# Fitting a nanobody to an arginine-rich surface

Arginine makes two demands on a binding partner: its charged tip needs polar company, while its stem and flat face can pack against hydrocarbon. The site considered here, on a DUF4440 domain-containing protein from Alcanivorax, mixed several arginines with greasy helical side chains.

The target sequence: MGQVLTGRRISAYLLLIMLQGLLAACDNTPPEQAIKDALAEIETAIEDGDTGTVMDRLSDNVAIERRGRTLQRKDIHRTLVGIFFRYPNRNLTFTRIQIDLDPVTQKQARVQFTALAWGGKNVLPDDADSYQVDSHWIQDGGWKIESLIN

The starting nanobody: QVQLVESGGGLVQAGGSLTLSCVASGRTDIIETMGWFRQAPGKEREFVAAIAWSGGSTNYADSVKGRFTISRDDAKNTVYLQMNSLKPEETAVYYCAASLIFTRDYDPVLFIYWGQGTQVTVSS

Predicted starting complex, target first:
């Protein structure tokens, strides 16, 4: 008796369900959560010495300025490489994250946070250096830093 | 993007004096720290002196403190190293270097622009 035909109909139905599940799994991450995820990625990349991932979170047109001149991306990257080599025991966390999303476009945000950095093995954050960061972010193939203040 | 050119090296007798110059060109206003380093044959590059771009604060290696003076002429984008009471063991290639960070950690890896170097030879 032909139960093979019934099995093929069930397999096609399962493929359609899995395809619909893949479509429903399209990235619908809210912008604020996506920015927090990007910050966590930067945090991990800094601790891992992954300068490439840090640079990928800077927009192509990133405007980190000094005395009215924009730093070139290659100079930022070479400086990070030197710092990561010199200070191999890097510990960093981002706290007090405030995200002000552009309500019109939802593709720009002001992101303010505190970076806590500390060195040495088993050192707790309460002895950390504290840096206040004020940044402008854009959504451009992912959330990326467009400029920094400080 | 920044170019550094040293000059003023040469042969000098022990106890003598020499002034090195480093002319910076290009986007020099991104520099936070300028420094002089030296490398003797078979040795690692070592720190000599540094000057901060803002405020002009200076620092020296212990071995040269009191004999060497670093200074800056902003109008010429030039950093000088005045070397007095030179010793034969100070024979080396002297390098000008620039860092984009303010730092009092003068490890060479933190300096991303380097000159070609100028030879200083101190005869006994």
């Amino acid at each position: 008796m032909g139960q093979v035909l019934t099995g093929r109909r069930i397999s096609a139905y399962l493929l359609l369900i899995m395809l619909q599940g893949l479509l429903a799994a399209c990235d619908n991450t809210p912008p604020e959560q996506a920015i927090k995820d990007a910050l966590a990625e930067i945090e991990t990349a800094i601790e891992d010495g992954d300068t490439g991932t840090v640079m990928d979170r800077l927009s192509d047109n990133v405007a980190i300025e000094r005395r009215g001149r924009t730093l070139q991306r290659k100079d930022i990257h070479r400086t990070l490489v030197g710092i990561f080599f010199r200070y191999p025991n890097r510990n960093l966390t981002f706290t007090r994250i405030q995200i002000d999303l552009d309500p019109v476009t939802q593709k720009q945000a002001r992101v303010q946070f505190t970076a806590l950095a500390w060195g040495g093995k088993n050192v707790l954050p309460d002895d950390a250096d504290s840096y206040q960061v004020d940044s402008h972010w854009i959504q451009d193939g992912g959330w990326k830093i467009e400029s920094l203040i400080n | 993007q920044v170019q550094l050119v040293e000059s003023g090296g040469g042969l000098v007798q022990a106890g003598g004096s020499l002034t090195l110059s480093c002319v910076a060109s290009g986007r020099t206003d991104i520099i936070e720290t300028m420094g002089w380093f030296r490398q003797a044959p078979g040795k690692e590059r070592e720190f000599v002196a540094a000057i901060a771009w803002s405020g002009g604060s200076t620092n020296y290696a212990d071995s040269v403190k009191g004999r060497f003076t670093i200074s800056r002429d902003d109008a010429k984008n030039t950093v000088y190293l005045q070397m007095n009471s030179l010793k034969p063991e100070e024979t080396a290639v002297y390098y000008c270097a620039a860092s984009l960070i303010f730092t009092r950690d003068y490890d060479p890896v933190l300096f991303i622009y380097w000159g070609q170097g100028t030879q200083v030879t101190v005869s006994s």

Every structure and binding effect below was computed, so read each as a prediction rather than a measurement. Numbering runs sequentially along each chain, without an antibody scheme. A script made each mutant by swapping residues in the baseline, the best design so far. The swaps fell in the nanobody's binding loops, CDR1, CDR2 and CDR3.

## Asp105Tyr

Asp105 in CDR3 formed a salt bridge with target Arg86 and a hydrogen bond with target Tyr87. The swap seemed to leave predicted affinity far lower. No reliable binding pose emerged, plausibly because a bulky, neutral ring could not replace the charge pairing.

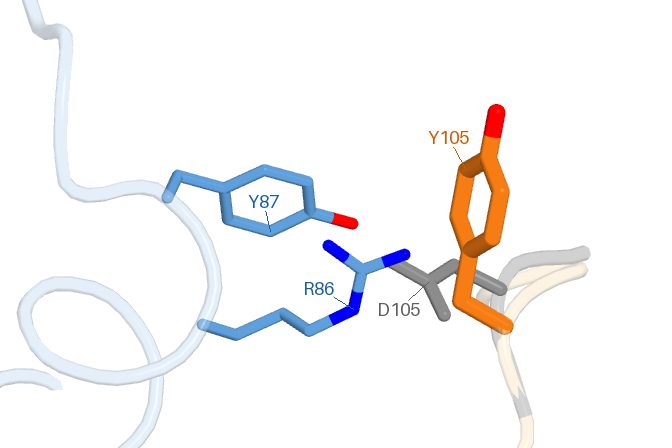
Asp105Tyr beside target Arg86 and Tyr87, with the old side chain gray, the new one orange and target residues blue. Each close-up shows one of several predicted models, with close polar atoms joined by dashes; the text goes by what most predictions agree on, which may be fewer bonds.

## Asp29Ser

Asp29 in CDR1 lay against target Arg67 and Arg69, forming a salt bridge with the latter. Scoring suggested better binding, and Ser29 entered the baseline. Serine kept only a backbone hydrogen bond to Arg67. The contacts did not explain why giving up a salt bridge helped.

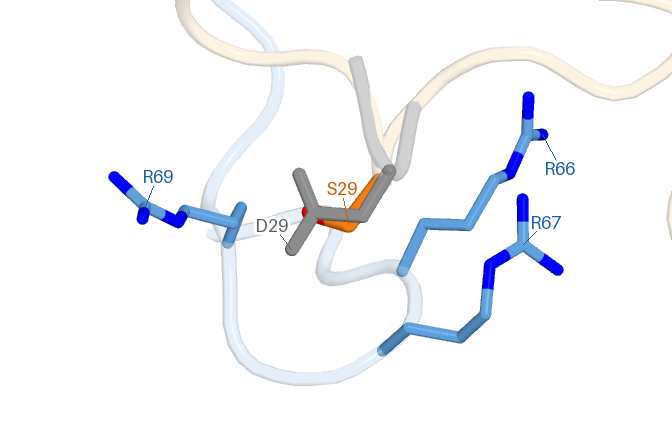
Asp29Ser with target Arg66, Arg67 and Arg69.

## Glu32Tyr and Leu110Val

Glu32 in CDR1 paired with target Arg66 and Arg67, while Leu110 in CDR3 rested on target Ile83 and Arg86. Following these swaps, the nanobody was predicted to bind far more weakly. It could not be placed with confidence. Lost charge, shorter hydrophobic reach or both may have been responsible.

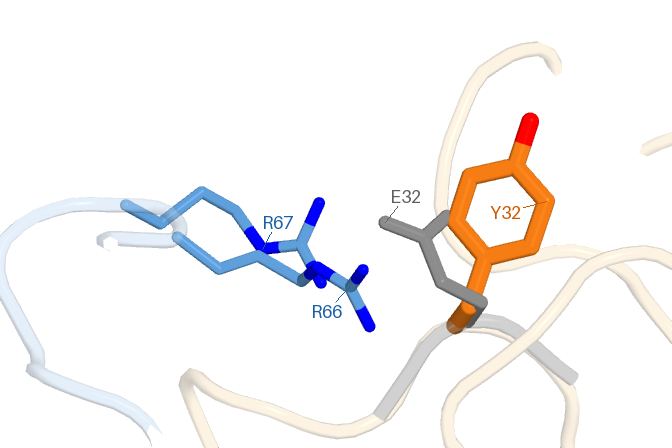
Glu32Tyr laid onto the earlier pose, near target Arg66 and Arg67.

## Ser29Asp and Leu110Ile

Ser29 held target Arg67 through a backbone hydrogen bond, and Leu110 touched target Ile83 and Arg86. This mutant was a far weaker predicted binder than the baseline, with no dependable pose. The starting design had docked with Asp29, so suspicion fell on isoleucine, which branches closer to the backbone than leucine.

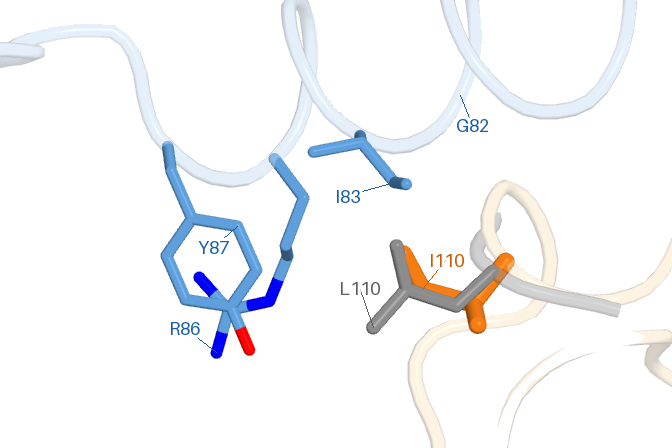
Leu110Ile among target Gly82, Ile83, Arg86 and Tyr87.

## Ser54Asp and Ile112Val

Ser54 in CDR2 grazed target Arg67, and Ile112 in CDR3 contacted target Asp75 and Arg78. The mutant was a better binder in the model, and both swaps were kept.

Asp54 formed salt bridges with target Arg67 and Arg69, while Val112 retained only the packing against Arg78. Backbone hydrogen bonds in CDR1 rearranged, and binder Arg27 paired with target Asp75. An acid between two arginines offered an appealing explanation, though neither swap was tested alone.

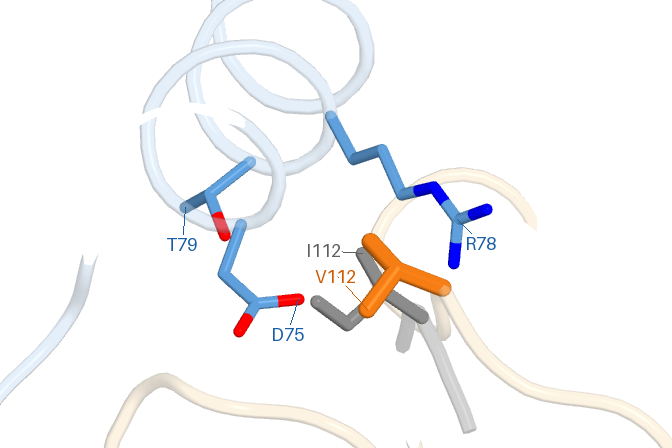
Ile112Val beside target Asp75, Arg78 and Thr79.

## Ile31Glu and Asp105Tyr

The backbone of Ile31 in CDR1 hydrogen-bonded to target Arg69, and Asp105 engaged target Arg86 and Tyr87. With both swaps in place, the modelled binder fell far short of the baseline. It lacked a convincing pose, echoing Asp105Tyr alone.

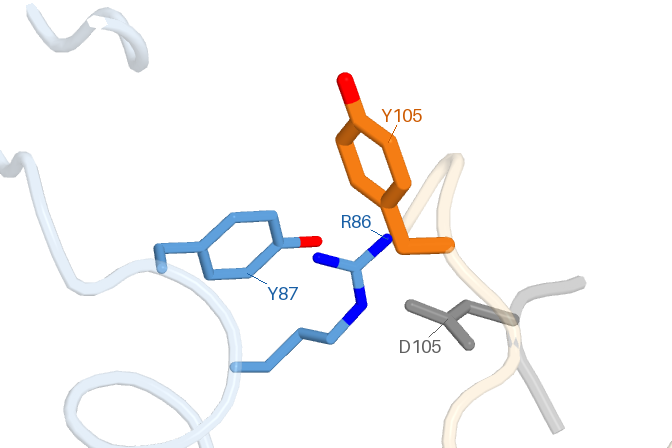
Asp105Tyr near target Arg86 and Tyr87.

## Ile31Glu and Phe102Tyr

Ile31 still had its backbone bond to target Arg69, and Phe102 in CDR3 leaned on target Arg67. These swaps seemed to lower predicted affinity. Glu31 gained a salt bridge to Arg69, but the pose shifted, binder Glu32 lost its own bridge to that arginine, and Tyr102 made no lasting contact. The neighboring acids may have competed for one partner.

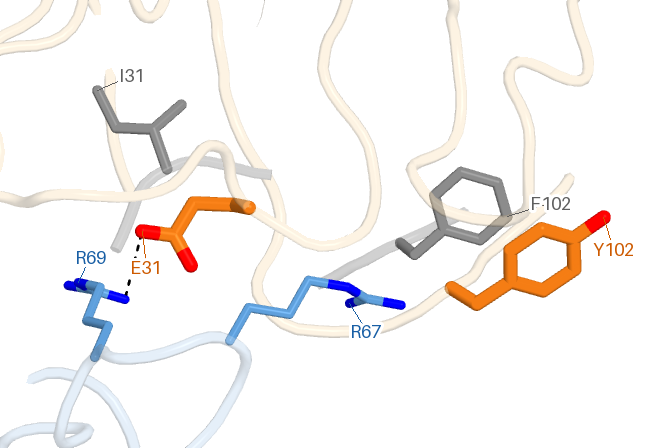
Ile31Glu and Phe102Tyr with target Arg67 and Arg69.

## Phe102Pro

This swap removed the ring resting on target Arg67. Scoring suggested essentially unchanged binding, and the baseline stood. Proline only brushed target Arg66 and Arg67, so the aromatic contact looked dispensable, perhaps because a stiffer loop compensated.

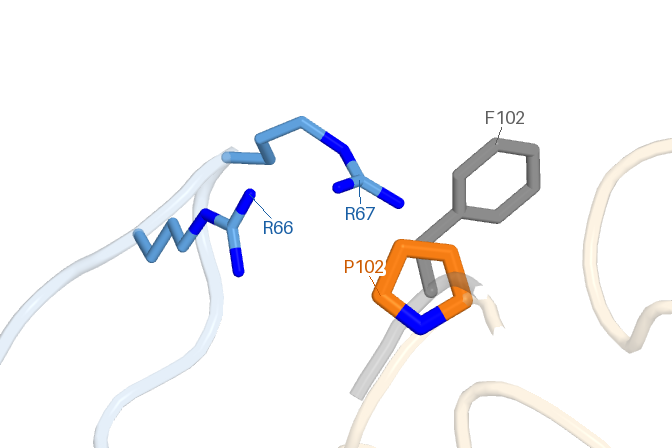
Phe102Pro beside target Arg66 and Arg67.

## Glu32Asp and Val109Gly

Glu32 now bridged target Arg67 and Arg69, while Val109 in CDR3 sat against target Phe85 and Arg86. After both were shortened, computed binding was far weaker. Asp32 paired only with Arg67, Gly109 merely skimmed target Gly82, and binder Arg27 lost its salt bridge. Reach probably mattered at one or both positions.

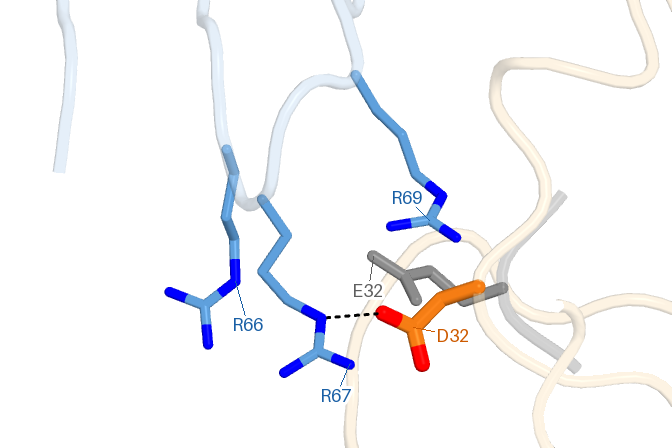
Glu32Asp with target Arg66, Arg67 and Arg69.

## Ile101Leu and Thr103Ile

In CDR3, Ile101 touched target Ile83, and Thr103 just reached target Tyr87. The mutant was about level with the baseline in predicted binding and was set aside. Leu101 added contact with target Thr79, while Ile103 had no stable partner. Any effects were apparently small or offsetting.

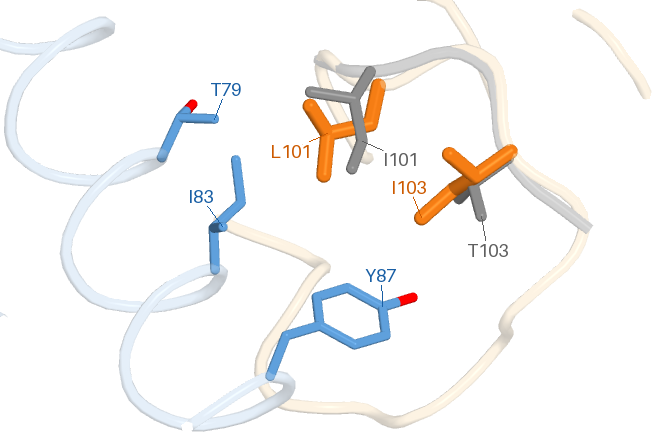
Ile101Leu and Thr103Ile with target Thr79, Ile83 and Tyr87.

## Asp107Glu

Asp107 in CDR3 lay against target Arg86 and formed a salt bridge with it. The mutant was computed to be about as good a binder as the baseline, which stayed. Glu107 kept the packing without the bridge, perhaps tolerable because binder Asp105 also paired with Arg86.

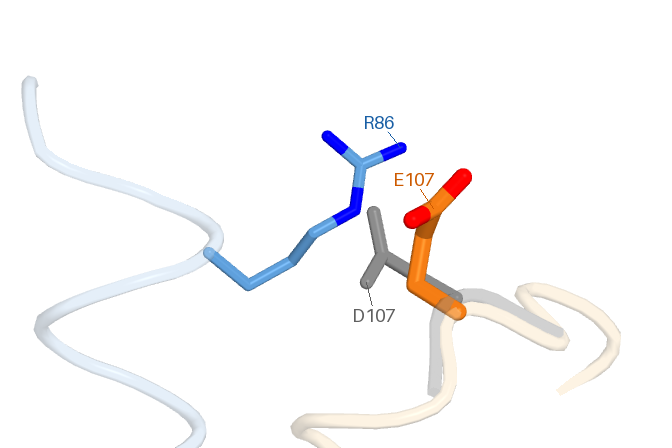
Asp107Glu beside target Arg86.

## Gly55Asp and Ile101Leu

Gly55 in CDR2 had no regular contact with the target, while Ile101 met target Ile83. With these swaps, the modelled nanobody appeared to outbind the baseline, and both were carried forward.

Leu101 again spanned target Thr79 and Ile83, but Asp55 found no steady partner. Since Leu101 had brought no net gain alongside Ile103, longer-range attraction between Asp55 and the arginines may have contributed. The contacts could not settle it.

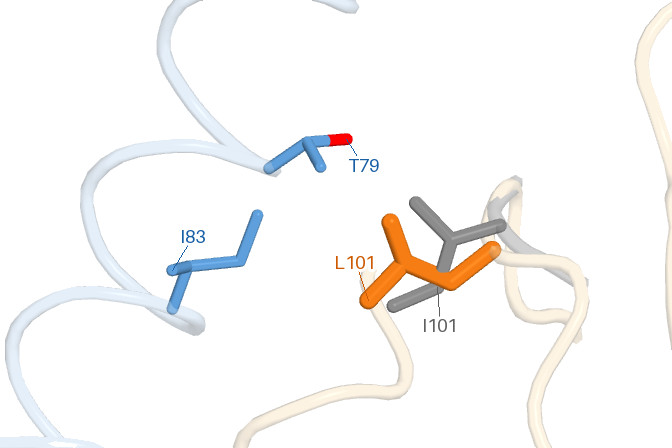
Ile101Leu beside target Thr79 and Ile83.

## Thr33Ile and Thr103Ile

Thr33 in CDR1 had no persistent target contact, and Thr103 grazed target Tyr87. The swaps seemed to leave predicted affinity where it was, and neither was kept. The isoleucines added no contacts, suggesting that extra hydrocarbon had little to cover here.

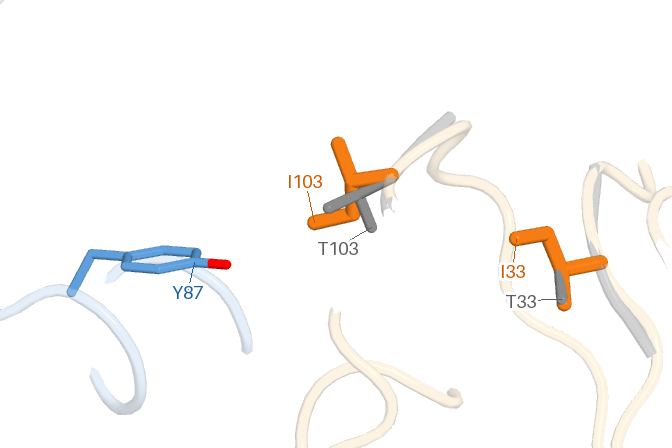
Thr103Ile and Thr33Ile, with target Tyr87.

## Asp54Ile and Asp105Tyr

Asp54 paired with target Arg67 and Arg69, and Asp105 with target Arg86 and Tyr87. Scoring suggested far poorer binding. No trustworthy pose remained, as with every Tyr105 mutant, so the separate cost of losing Asp54 was unclear.

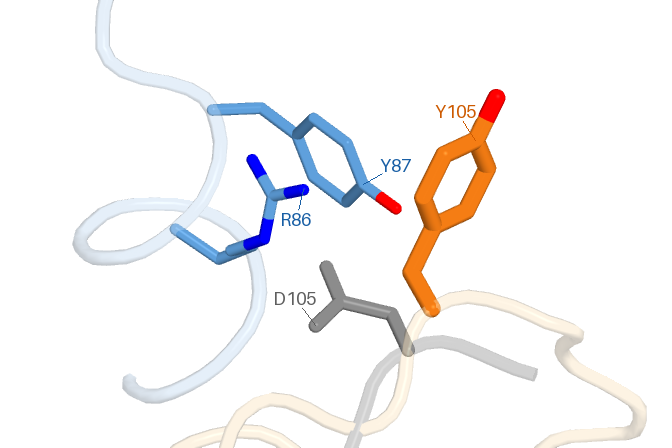
Asp105Tyr with target Arg86 and Tyr87.

## Leu100Phe and Phe102Ile

Leu100 in CDR3 nestled against target Leu71 and Asp75, and Phe102 against target Arg67. Following the swaps, the nanobody was expected to bind far more weakly. Both new residues kept those partners, but binder Glu32 and Tyr113 lost packing against target Arg67 and Arg78, respectively. The altered shapes may have disturbed the surrounding fit.

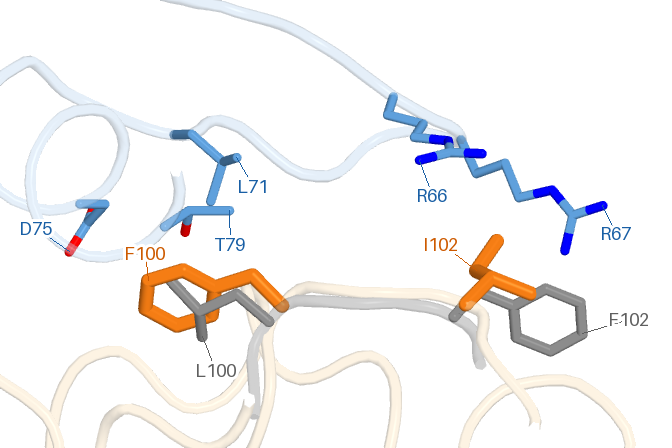
Leu100Phe and Phe102Ile with target Arg66, Arg67, Leu71, Asp75 and Thr79.

## Asp54Tyr and Tyr113His

Asp54 bridged target Arg67 and Arg69, while Tyr113 in CDR3 hydrogen-bonded to target Asp75 and rested on target Arg78. This mutant was a much weaker predicted binder than the baseline. Tyr54 simply lay against Arg67, and His113 hardly reached Arg78. Losing polar bonds in either place could have explained the drop.

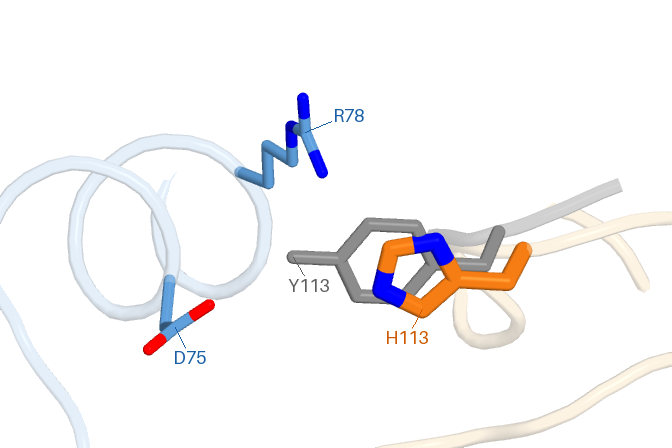
Tyr113His near target Asp75 and Arg78.

## Val112Arg

Val112 sat against target Arg78. The mutant was a far worse binder in the model, and its placement was uncertain. A long, positive side chain probably brought both crowding and repulsion beside that arginine.

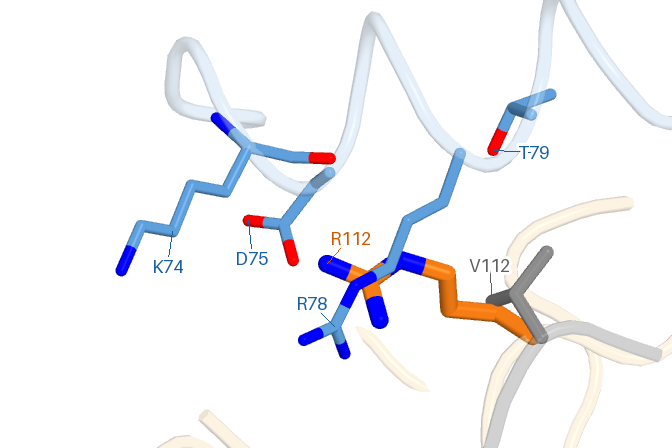
Val112Arg laid onto the earlier pose, with target Lys74, Asp75, Arg78 and Thr79.

## Phe102Gly and Thr103Ala

Phe102 contacted target Arg67, and Thr103 lightly touched target Tyr87. With both trimmed, the binder was predicted to underperform the baseline. Neither new residue held a contact, and binder Asp54 lost its bridge to Arg67. Because proline had been tolerated at 102, a looser loop seemed a likelier cause than the missing ring alone.

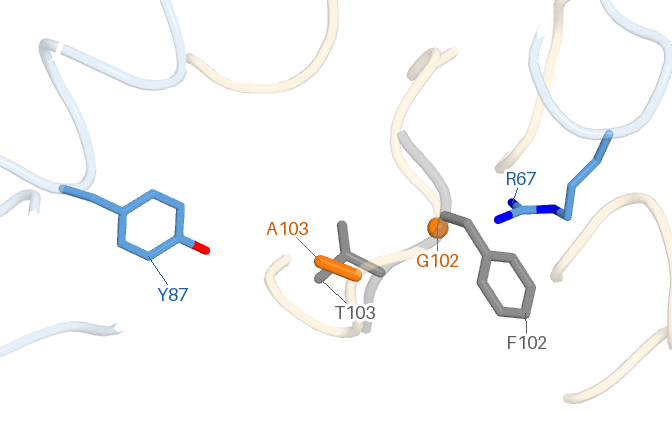
Phe102Gly and Thr103Ala with target Arg67 and Tyr87.

## What this target wants from a binder

The best design carried Asp29Ser, Ser54Asp, Gly55Asp, Ile101Leu and Ile112Val, and its predicted binding was far better than the starting nanobody's.

The final sequence: QVQLVESGGGLVQAGGSLTLSCVASGRTSIIETMGWFRQAPGKEREFVAAIAWDDGSTNYADSVKGRFTISRDDAKNTVYLQMNSLKPEETAVYYCAASLLFTRDYDPVLFVYWGQGTQVTVSS

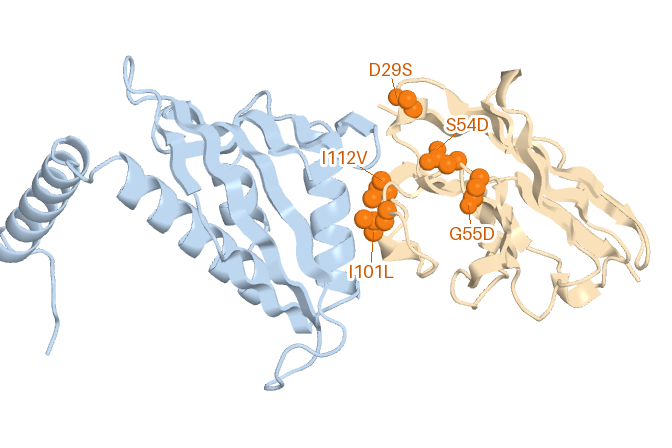
The final complex, with the target pale blue, the binder pale orange and the changed side chains as orange spheres.

The predictions favored well-placed acids: binder Glu32 and Asp54 facing target Arg67 and Arg69, and binder Asp105 facing target Arg86 and Tyr87. Not every salt bridge paid, however. Serine was preferred at binder position 29, and the bridge from 107 appeared optional.

Along the target's helical face, the favored design used aliphatic side chains at Leu100, Leu101, Val109, Leu110 and Val112, with its Tyr113 hydrogen-bonding to target Asp75. Binder positions 33 and 103 tolerated isoleucine, and 102 tolerated proline.

The predictions argued most directly against tyrosine at binder position 105, arginine at 112 and isoleucine at 110. With less certainty, because the swaps came in pairs, they also discouraged shortening Glu32 or Val109, removing the acid at 32 or 54, adding one at 31, enlarging Leu100, replacing Tyr113 and putting glycine at 102.